Antibody Recognition of a Surface Loop on an Arthrobacter ABM Domain-Containing Protein

An aspartate, set in a loop rich in proline, glycine and serine, was the most distinctive residue of the site studied here. The target was an ABM domain-containing protein from an unclassified Arthrobacter, and the binder was an antibody Fv. All effects on binding were estimated from computed structures, and none was tested experimentally.

Target sequence: MFARVSTYQPGPDSSGAPTDDTVSRVLQLPGCLGIYYLLGKDSKSLSITLWEDEAALAGSQEAAAKIRTETSAEQHMQILGVEEFEVLTRQLKD

Starting design: VH: QVQLQQPGAELVRPGASVKLSCKASGYDFDKFFMNWFKQRPDQGLEWIGRIKPLVGSTHYNQKFKDKAILTVDRSSSTAYMQLSSLTSEDSAVYYCTRLFFGLRPEYTSSYWGQGTSVTVSS VL: DVVMTQTPLSLPVSLGDQASISCRSSQTLVDSNGNTYLHWYLQKPGQSPKLLIYKASNRASGVPDRFSGSGSGTDFTLKISRVEAEDLGVYFCSQSHEFPMTFGGGTKLEIK

Computed backbone of the complex, before any changes:
Amino acid sequence: MFARVSTYQPGPDSSGAPTDDTVSRVLQLPGCLGIYYLLGKDSKSLSITLWEDEAALAGSQEAAAKIRTETSAEQHMQILGVEEFEVLTRQLKD
Amino acid sequence: QVQLQQPGAELVRPGASVKLSCKASGYDFDKFFMNWFKQRPDQGLEWIGRIKPLVGSTHYNQKFKDKAILTVDRSSSTAYMQLSSLTSEDSAVYYCTRLFFGLRPEYTSSYWGQGTSVTVSS
Amino acid sequence: DVVMTQTPLSLPVSLGDQASISCRSSQTLVDSNGNTYLHWYLQKPGQSPKLLIYKASNRASGVPDRFSGSGSGTDFTLKISRVEAEDLGVYFCSQSHEFPMTFGGGTKLEIK
Repeated sequence: MFARVSTYQPGPDSSGAPTDDTVSRVLQLPGCLGIYYLLGKDSKSLSITLWEDEAALAGSQEAAAKIRTETSAEQHMQILGVEEFEVLTRQLKD
Repeated sequence: QVQLQQPGAELVRPGASVKLSCKASGYDFDKFFMNWFKQRPDQGLEWIGRIKPLVGSTHYNQKFKDKAILTVDRSSSTAYMQLSSLTSEDSAVYYCTRLFFGLRPEYTSSYWGQGTSVTVSS
Repeated sequence: DVVMTQTPLSLPVSLGDQASISCRSSQTLVDSNGNTYLHWYLQKPGQSPKLLIYKASNRASGVPDRFSGSGSGTDFTLKISRVEAEDLGVYFCSQSHEFPMTFGGGTKLEIK
């Protein structure tokens, strides 16, 4: 399992939410297992997308970047960084 | 239709605190930032801060971070702003707003409450 | 903070005249995507601000086409081609490019 972590700064006039369309477009990408959308203090924001394997992560790069650029322009978000990780541990309480 | 309902007036004593309410309806309260503004006739409009109701995360104008505390009650779709240590400089109209200026008209919104007039009197 | 400077502070007009209101920001309001985060509001006595123009030149829903916004960078103009009685009140420019959001001091549009 792999993750892509994108860091954002939502602007003062941002809705503060991805649209349902944006979430749906990400979930339709081959090998996407899910998305977390996080908001911290002082408008610090992240998305975490989960991918079934490294090939799915790499194969999604262009489509994910297009969605990120379009959504950031729509939402007045600054893209601060994009990083990729292998998931070492995943435990969710039932 | 989107509505932001605020009480019309609050009369308070110097040194006290007041908790202003903003009841939202007609949209998904959890998903959008709720902004707060202060308006005085001699100082214009000032942004106080915003809160994301789903998570309770806040962002304050540095000028107001020791004056205002933003909270929500998600079950009643109500945002709150507590103002502390009130002085005559806090006498103003306070607005809650939902603002989003997207690229497409259907994602662009500017919804304002009717404002609460706070009067701090000795 | 981004300083927003409006001129004039008071603008007396006759009904049917063209009106022009200027707004200047202390720094650019254009982001890396080319979007301009300058907005115009009208506030009538006892009412909340009403959005007229967003992102420099886009009319908000229900705003008549006699209102137009122009400018880029740091210098912006709101024009009203033929002033009507319902247009009277205080006009504010605002920026949402940088935190904190800031507003101009207002321009009162009033009858001569």

Residues were numbered sequentially along each chain. The prefixes H: and L: mark the binder's heavy and light chains, and unprefixed residues belong to the target. The aspartate, Asp13, lay in the loop from Gly11 to Ala17, flanked in the site by a region around Leu39 to Ser43 and by the helical Ala73 to Gln75. Each mutant was built on the best design so far, the current lead, and compared with it.

The mutation H:F100H replaced a CDR-H3 phenylalanine that rested against Ser14, Ser15 and Gln75. The mutant was a better predicted binder and became the current lead. Histidine stayed against Ser15 and Gln75 and formed hydrogen bonds to Glu74 and to the backbones of Asp13 and Glu74, although H:Phe101 lost a backbone bond to Asp13. A ring able to hydrogen bond probably suited these polar surroundings better than a nonpolar one.

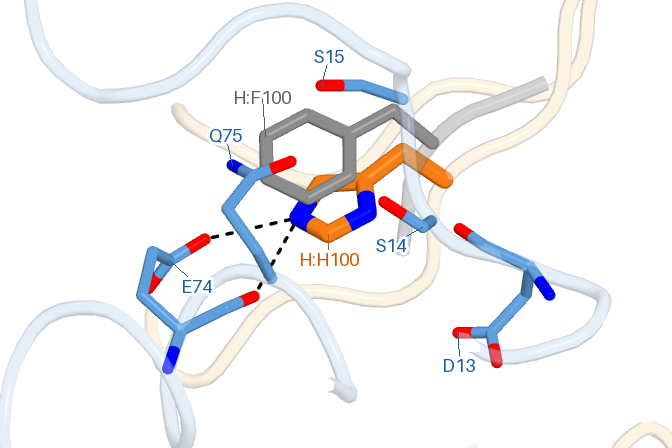
H:F100H is shown with Asp13, Ser14, Ser15, Glu74 and Gln75, with the old side chain gray, the new one orange and target residues blue. Each close-up shows one of several predicted models, with close polar atoms joined by dashes; the text follows the consensus of the predictions, so the two can differ.

In CDR-H2, H:S57T altered a serine lying against Leu39. Predicted binding was essentially unchanged, and serine was kept. Threonine touched Gly40 as well as Leu39, but its extra methyl group apparently added little.

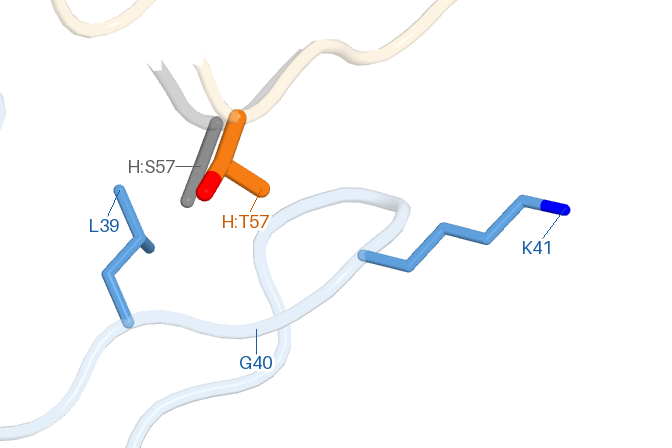
H:S57T is shown beside Leu39, Gly40 and Lys41.

H:G102R placed arginine at a CDR-H3 glycine that only grazed Glu74. This was computed to be strongly unfavorable, and the mutation was discarded. No reliable binding mode emerged, so the contacts offered no explanation. The loop may have needed glycine's small size or backbone freedom.

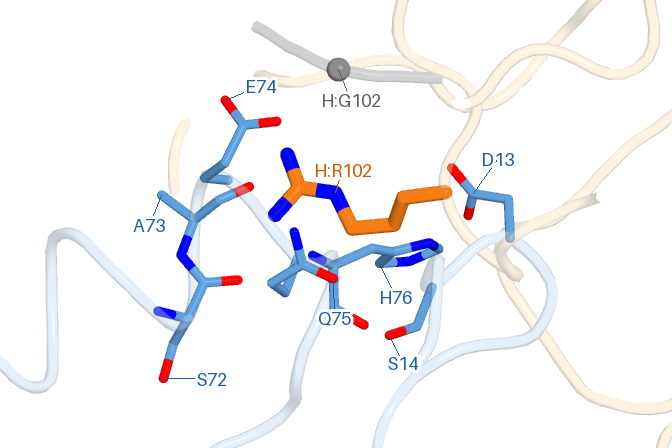
H:G102R is superposed on the earlier design's pose, near Asp13, Ser14 and Ser72 to His76.

The CDR-L3 phenylalanine changed by L:F99L covered Pro10, Gly11 and Pro12. The modelled interaction got weaker, so phenylalanine stayed. Leucine reached only Pro12, and the heavy chain lost hydrogen bonds from H:Arg50 to Ser43 and from H:Thr58 to Asp42. Prolines and glycine pack well against a flat aromatic face, which leucine could not supply.

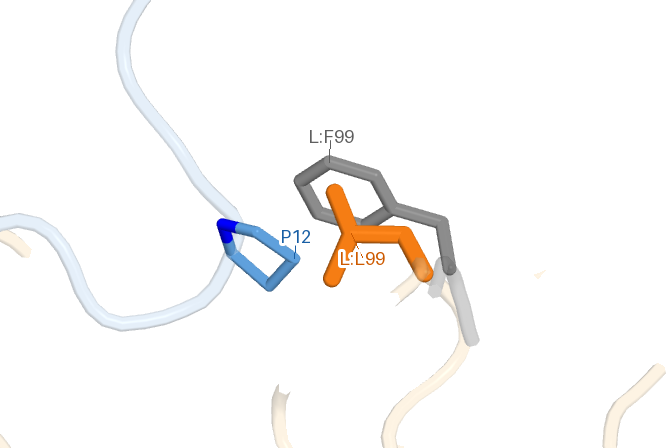
L:F99L is shown at Pro12, with the old binder superposed on the new pose.

L:T36N+L:F99W changed the same phenylalanine together with a CDR-L1 threonine that had no persistent target contact. The pair was expected to enhance affinity, and both mutations entered the current lead. Tryptophan packed against Gly11, Pro12 and Ser43 and hydrogen bonded to the Pro10 backbone, while H:Arg50 exchanged its bond to Gly11 for bonds to Ser14. L:Asn36 also made no lasting contact. The broad indole and its NH donor offered the likelier explanation, but neither mutation was examined alone.

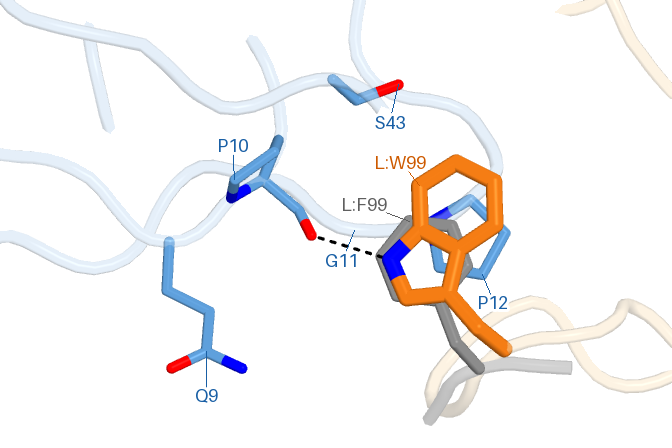
L:F99W is shown with Gln9, Pro10, Gly11, Pro12 and Ser43.

H:K52Y exchanged a CDR-H2 lysine that by then contacted only Leu39. The modelled interaction got stronger, and tyrosine was carried forward. Its ring lay against both Gly16 and Leu39, with small contact changes in CDR-L3. A rigid aromatic group plausibly covered this nonpolar patch better than a flexible, charged chain.

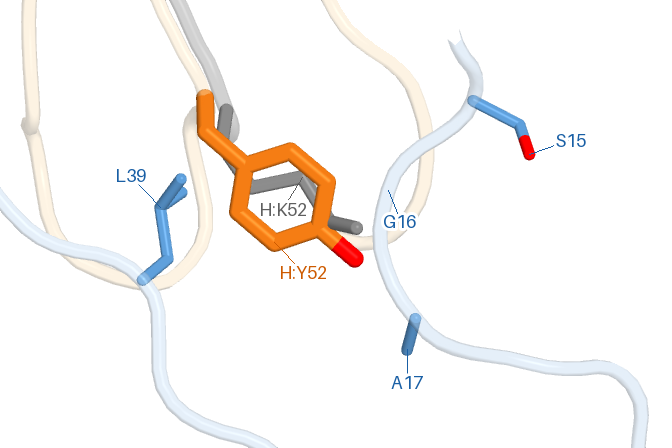
H:K52Y is shown with Ser15, Gly16, Ala17 and Leu39.

H:H100K replaced the histidine that bonded to the Asp13 and Glu74 backbones and touched Ser14, Ser15 and Gln75. The result was a far poorer predicted binder, and histidine was retained. Lysine kept only the Ser15 contact, and H:His59 lost its bond to Ser43. Despite the acidic residues nearby, ring shape and hydrogen-bond geometry seemed to matter more than positive charge.

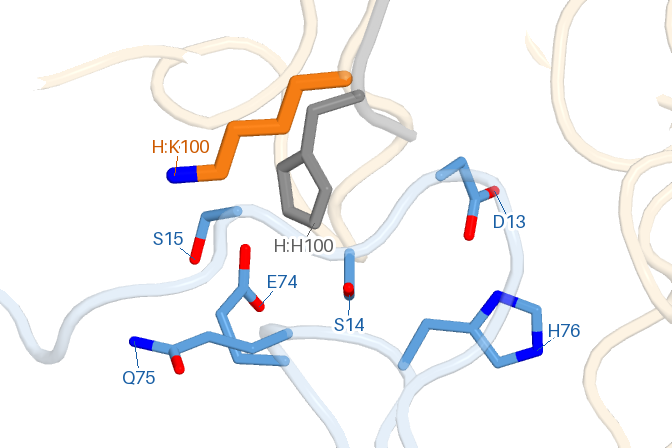
H:H100K is shown with Asp13, Ser14, Ser15, Glu74, Gln75 and His76.

In H:R50Y+H:F101N, the original CDR-H2 arginine bonded to the Pro12 and Ser14 backbones and the Ser14 and Ser43 side chains. The CDR-H3 phenylalanine packed against Asp13 and bonded to it through its own backbone. Together the mutations were expected to reduce affinity severely, and neither was kept. The complex could not be modelled with confidence. Disturbed contacts to the loop were a plausible cause, but the effect could not be divided between the positions.

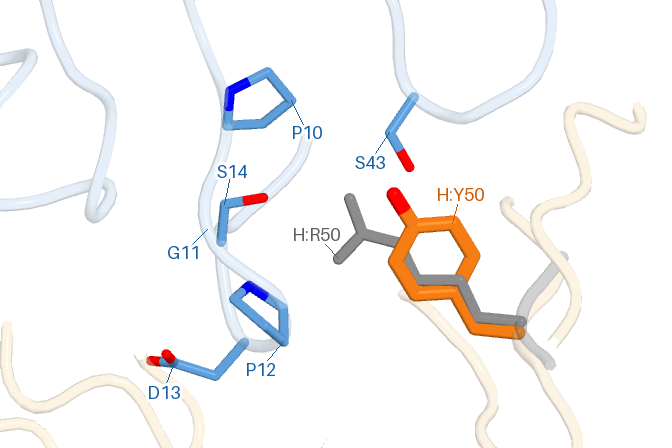
H:R50Y is superposed on the earlier design's pose, beside Pro10 to Ser14 and Ser43.

H:F33I+H:Y107M removed two aromatic rings, one in CDR-H1 against Ser15, Gly16 and Leu39, the other in CDR-H3 against Thr19 and Glu74. The modelled interaction became much weaker, and the current lead stood. Isoleucine touched Asp13 and Ser15 but missed Gly16 and Leu39, and methionine kept only Glu74. H:Tyr52 also shifted from Gly16 to Ala17, suggesting that packing around the loop had been disrupted, although either mutation could have contributed.

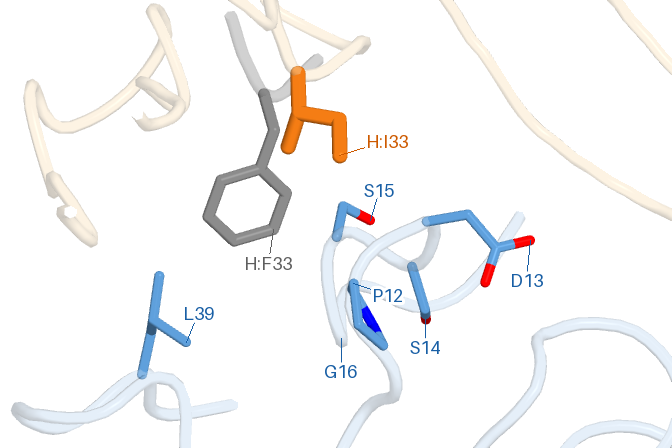
H:F33I is shown with Pro12 to Gly16 and Leu39.

H:Y107L changed only the tyrosine against Thr19 and Glu74. It was computed to be roughly neutral and was not adopted. Leucine, like methionine, retained Glu74 and gave up Thr19. That contact thus appeared dispensable, which pointed to H:F33I as the likelier source of the preceding loss without establishing it.

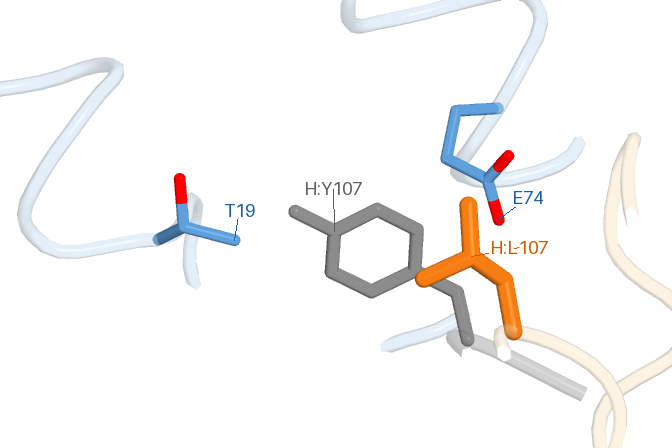
H:Y107L is shown beside Thr19 and Glu74.

H:R50N+L:H97W altered the arginine bonded to Pro12, Ser14 and Ser43, along with a CDR-L3 histidine that brushed Pro12 and His76. The combination was expected to hurt binding greatly and was set aside. Asparagine scarcely reached Pro12, and H:Phe33 lost Ser15 and Leu39. New hydrogen bonds, from the L:Trp97 backbone to His76 and from H:Ser57 to the Gly40 and Lys41 backbones, did not compensate. Asparagine was probably too short to replace arginine, though the tryptophan may also have been costly.

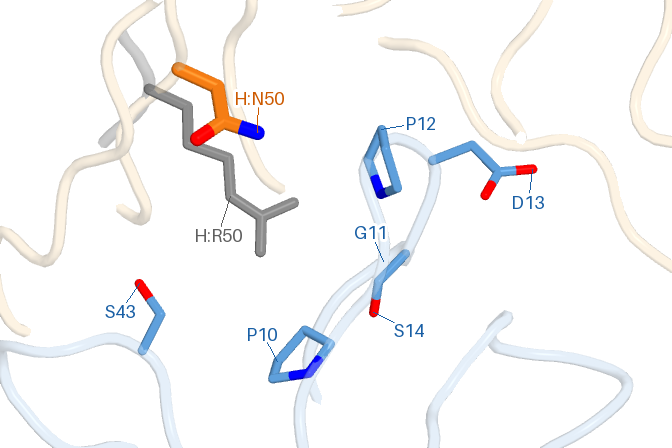
H:R50N is shown with Pro10 to Ser14 and Ser43.

Within CDR-L3, L:S96R+L:W99V replaced a serine hydrogen bonded to Asp13 and the tryptophan covering Pro10 to Pro12 and Ser43. This mutant was a much poorer predicted binder and was dropped. With no dependable model of the complex, the cause remained uncertain. Arginine may have crowded Asp13, while valine, like leucine earlier, lacked an aromatic face.

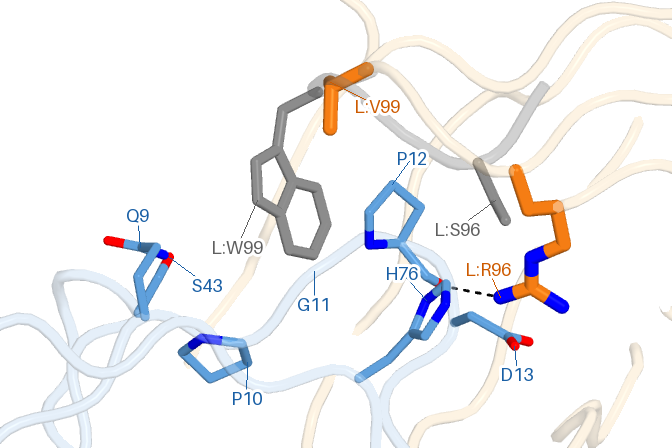
L:W99V and L:S96R are shown with Gln9 to Asp13, Ser43 and His76.

L:N33F+L:S96Q changed that serine and a CDR-L1 asparagine in faint contact with Ala73. The pair was computed to be highly unfavorable, leaving the current lead in place. Phenylalanine gained contacts with Thr69, Ser72 and Ala73, whereas glutamine touched Asp13 without hydrogen bonding to it. A short hydroxyl side chain may have fitted Asp13 best, but L:Ser96 was never changed alone.

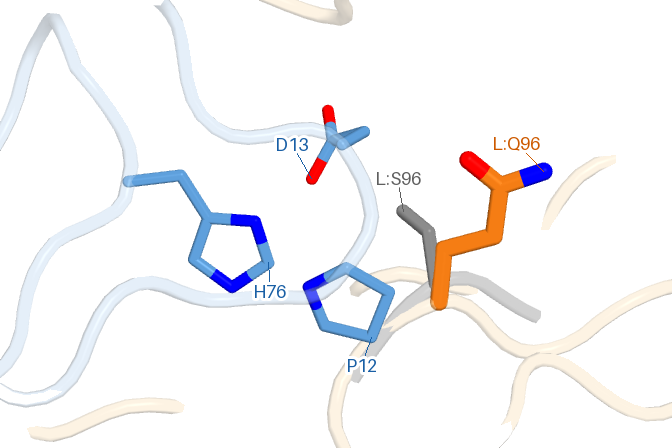
L:S96Q is shown with Pro12, Asp13 and His76.

The CDR-L3 methionine replaced in L:M101L lay against Pro12 and Asp13. The change was expected to reduce affinity, so methionine remained. Leucine touched only Pro12, and L:Trp99 lost its packing against Pro10. The longer, unbranched methionine presumably fitted the loop more closely.

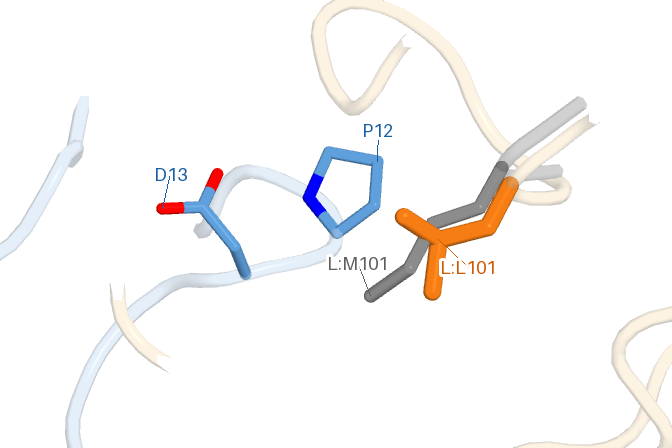
L:M101L is shown beside Pro12 and Asp13.

H:R50L changed only the arginine that linked Pro12 and Ser14 to Ser43. The modelled interaction got far weaker, and arginine was kept. Leucine made only glancing contact with Pro12 and Ser43, and neighboring contacts rearranged, with H:Tyr52 leaving Gly16. Together with the tyrosine and asparagine mutants, this suggested a need for arginine's reach and multiple hydrogen-bond donors.

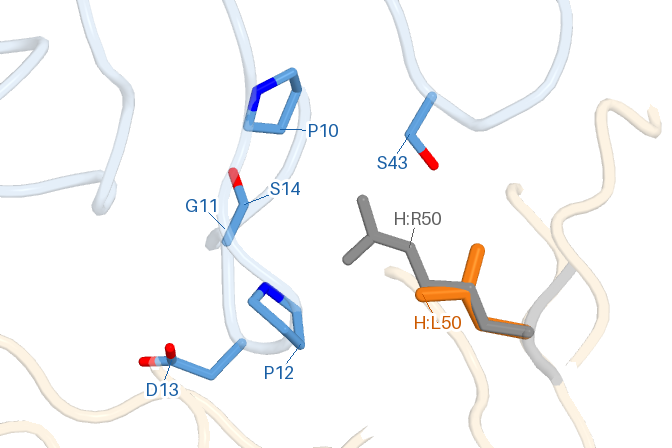
H:R50L is shown with Pro10 to Ser14 and Ser43.

The best design overall carried H:K52Y+H:F100H+L:T36N+L:F99W. It was a far better predicted binder than the starting design, and its interface was modelled with confidence.

Final design: VH: QVQLQQPGAELVRPGASVKLSCKASGYDFDKFFMNWFKQRPDQGLEWIGRIYPLVGSTHYNQKFKDKAILTVDRSSSTAYMQLSSLTSEDSAVYYCTRLHFGLRPEYTSSYWGQGTSVTVSS VL: DVVMTQTPLSLPVSLGDQASISCRSSQTLVDSNGNNYLHWYLQKPGQSPKLLIYKASNRASGVPDRFSGSGSGTDFTLKISRVEAEDLGVYFCSQSHEWPMTFGGGTKLEIK

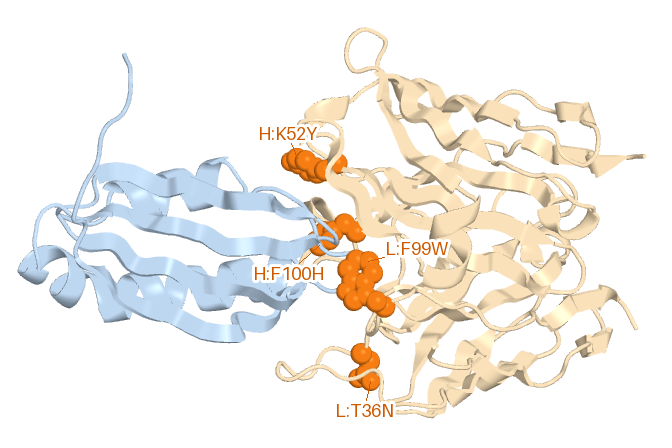
The final complex is shown with the target pale blue, the binder pale orange and side chains that differ from the start as orange spheres.

Overall, the predictions favored a binder that combined flat rings with well-placed hydrogen bonds around Pro10 to Gly16. They favored arginine at H:50 to bridge the loop and Ser43, and histidine at H:100 to link the Asp13 and Glu74 backbones. Aromatic residues were preferred at L:99 over the prolines and at H:52 against Gly16 and Leu39, with methionine at L:101 and glycine at H:102. Evidence from paired mutations more tentatively supported phenylalanine at H:33 and serine at L:96, while H:57 and H:107 each tolerated a substitution. The models argued against swapping the loop-facing rings for aliphatic side chains, removing the bridging arginine, or adding long cationic residues merely because Asp13 and Glu74 were nearby.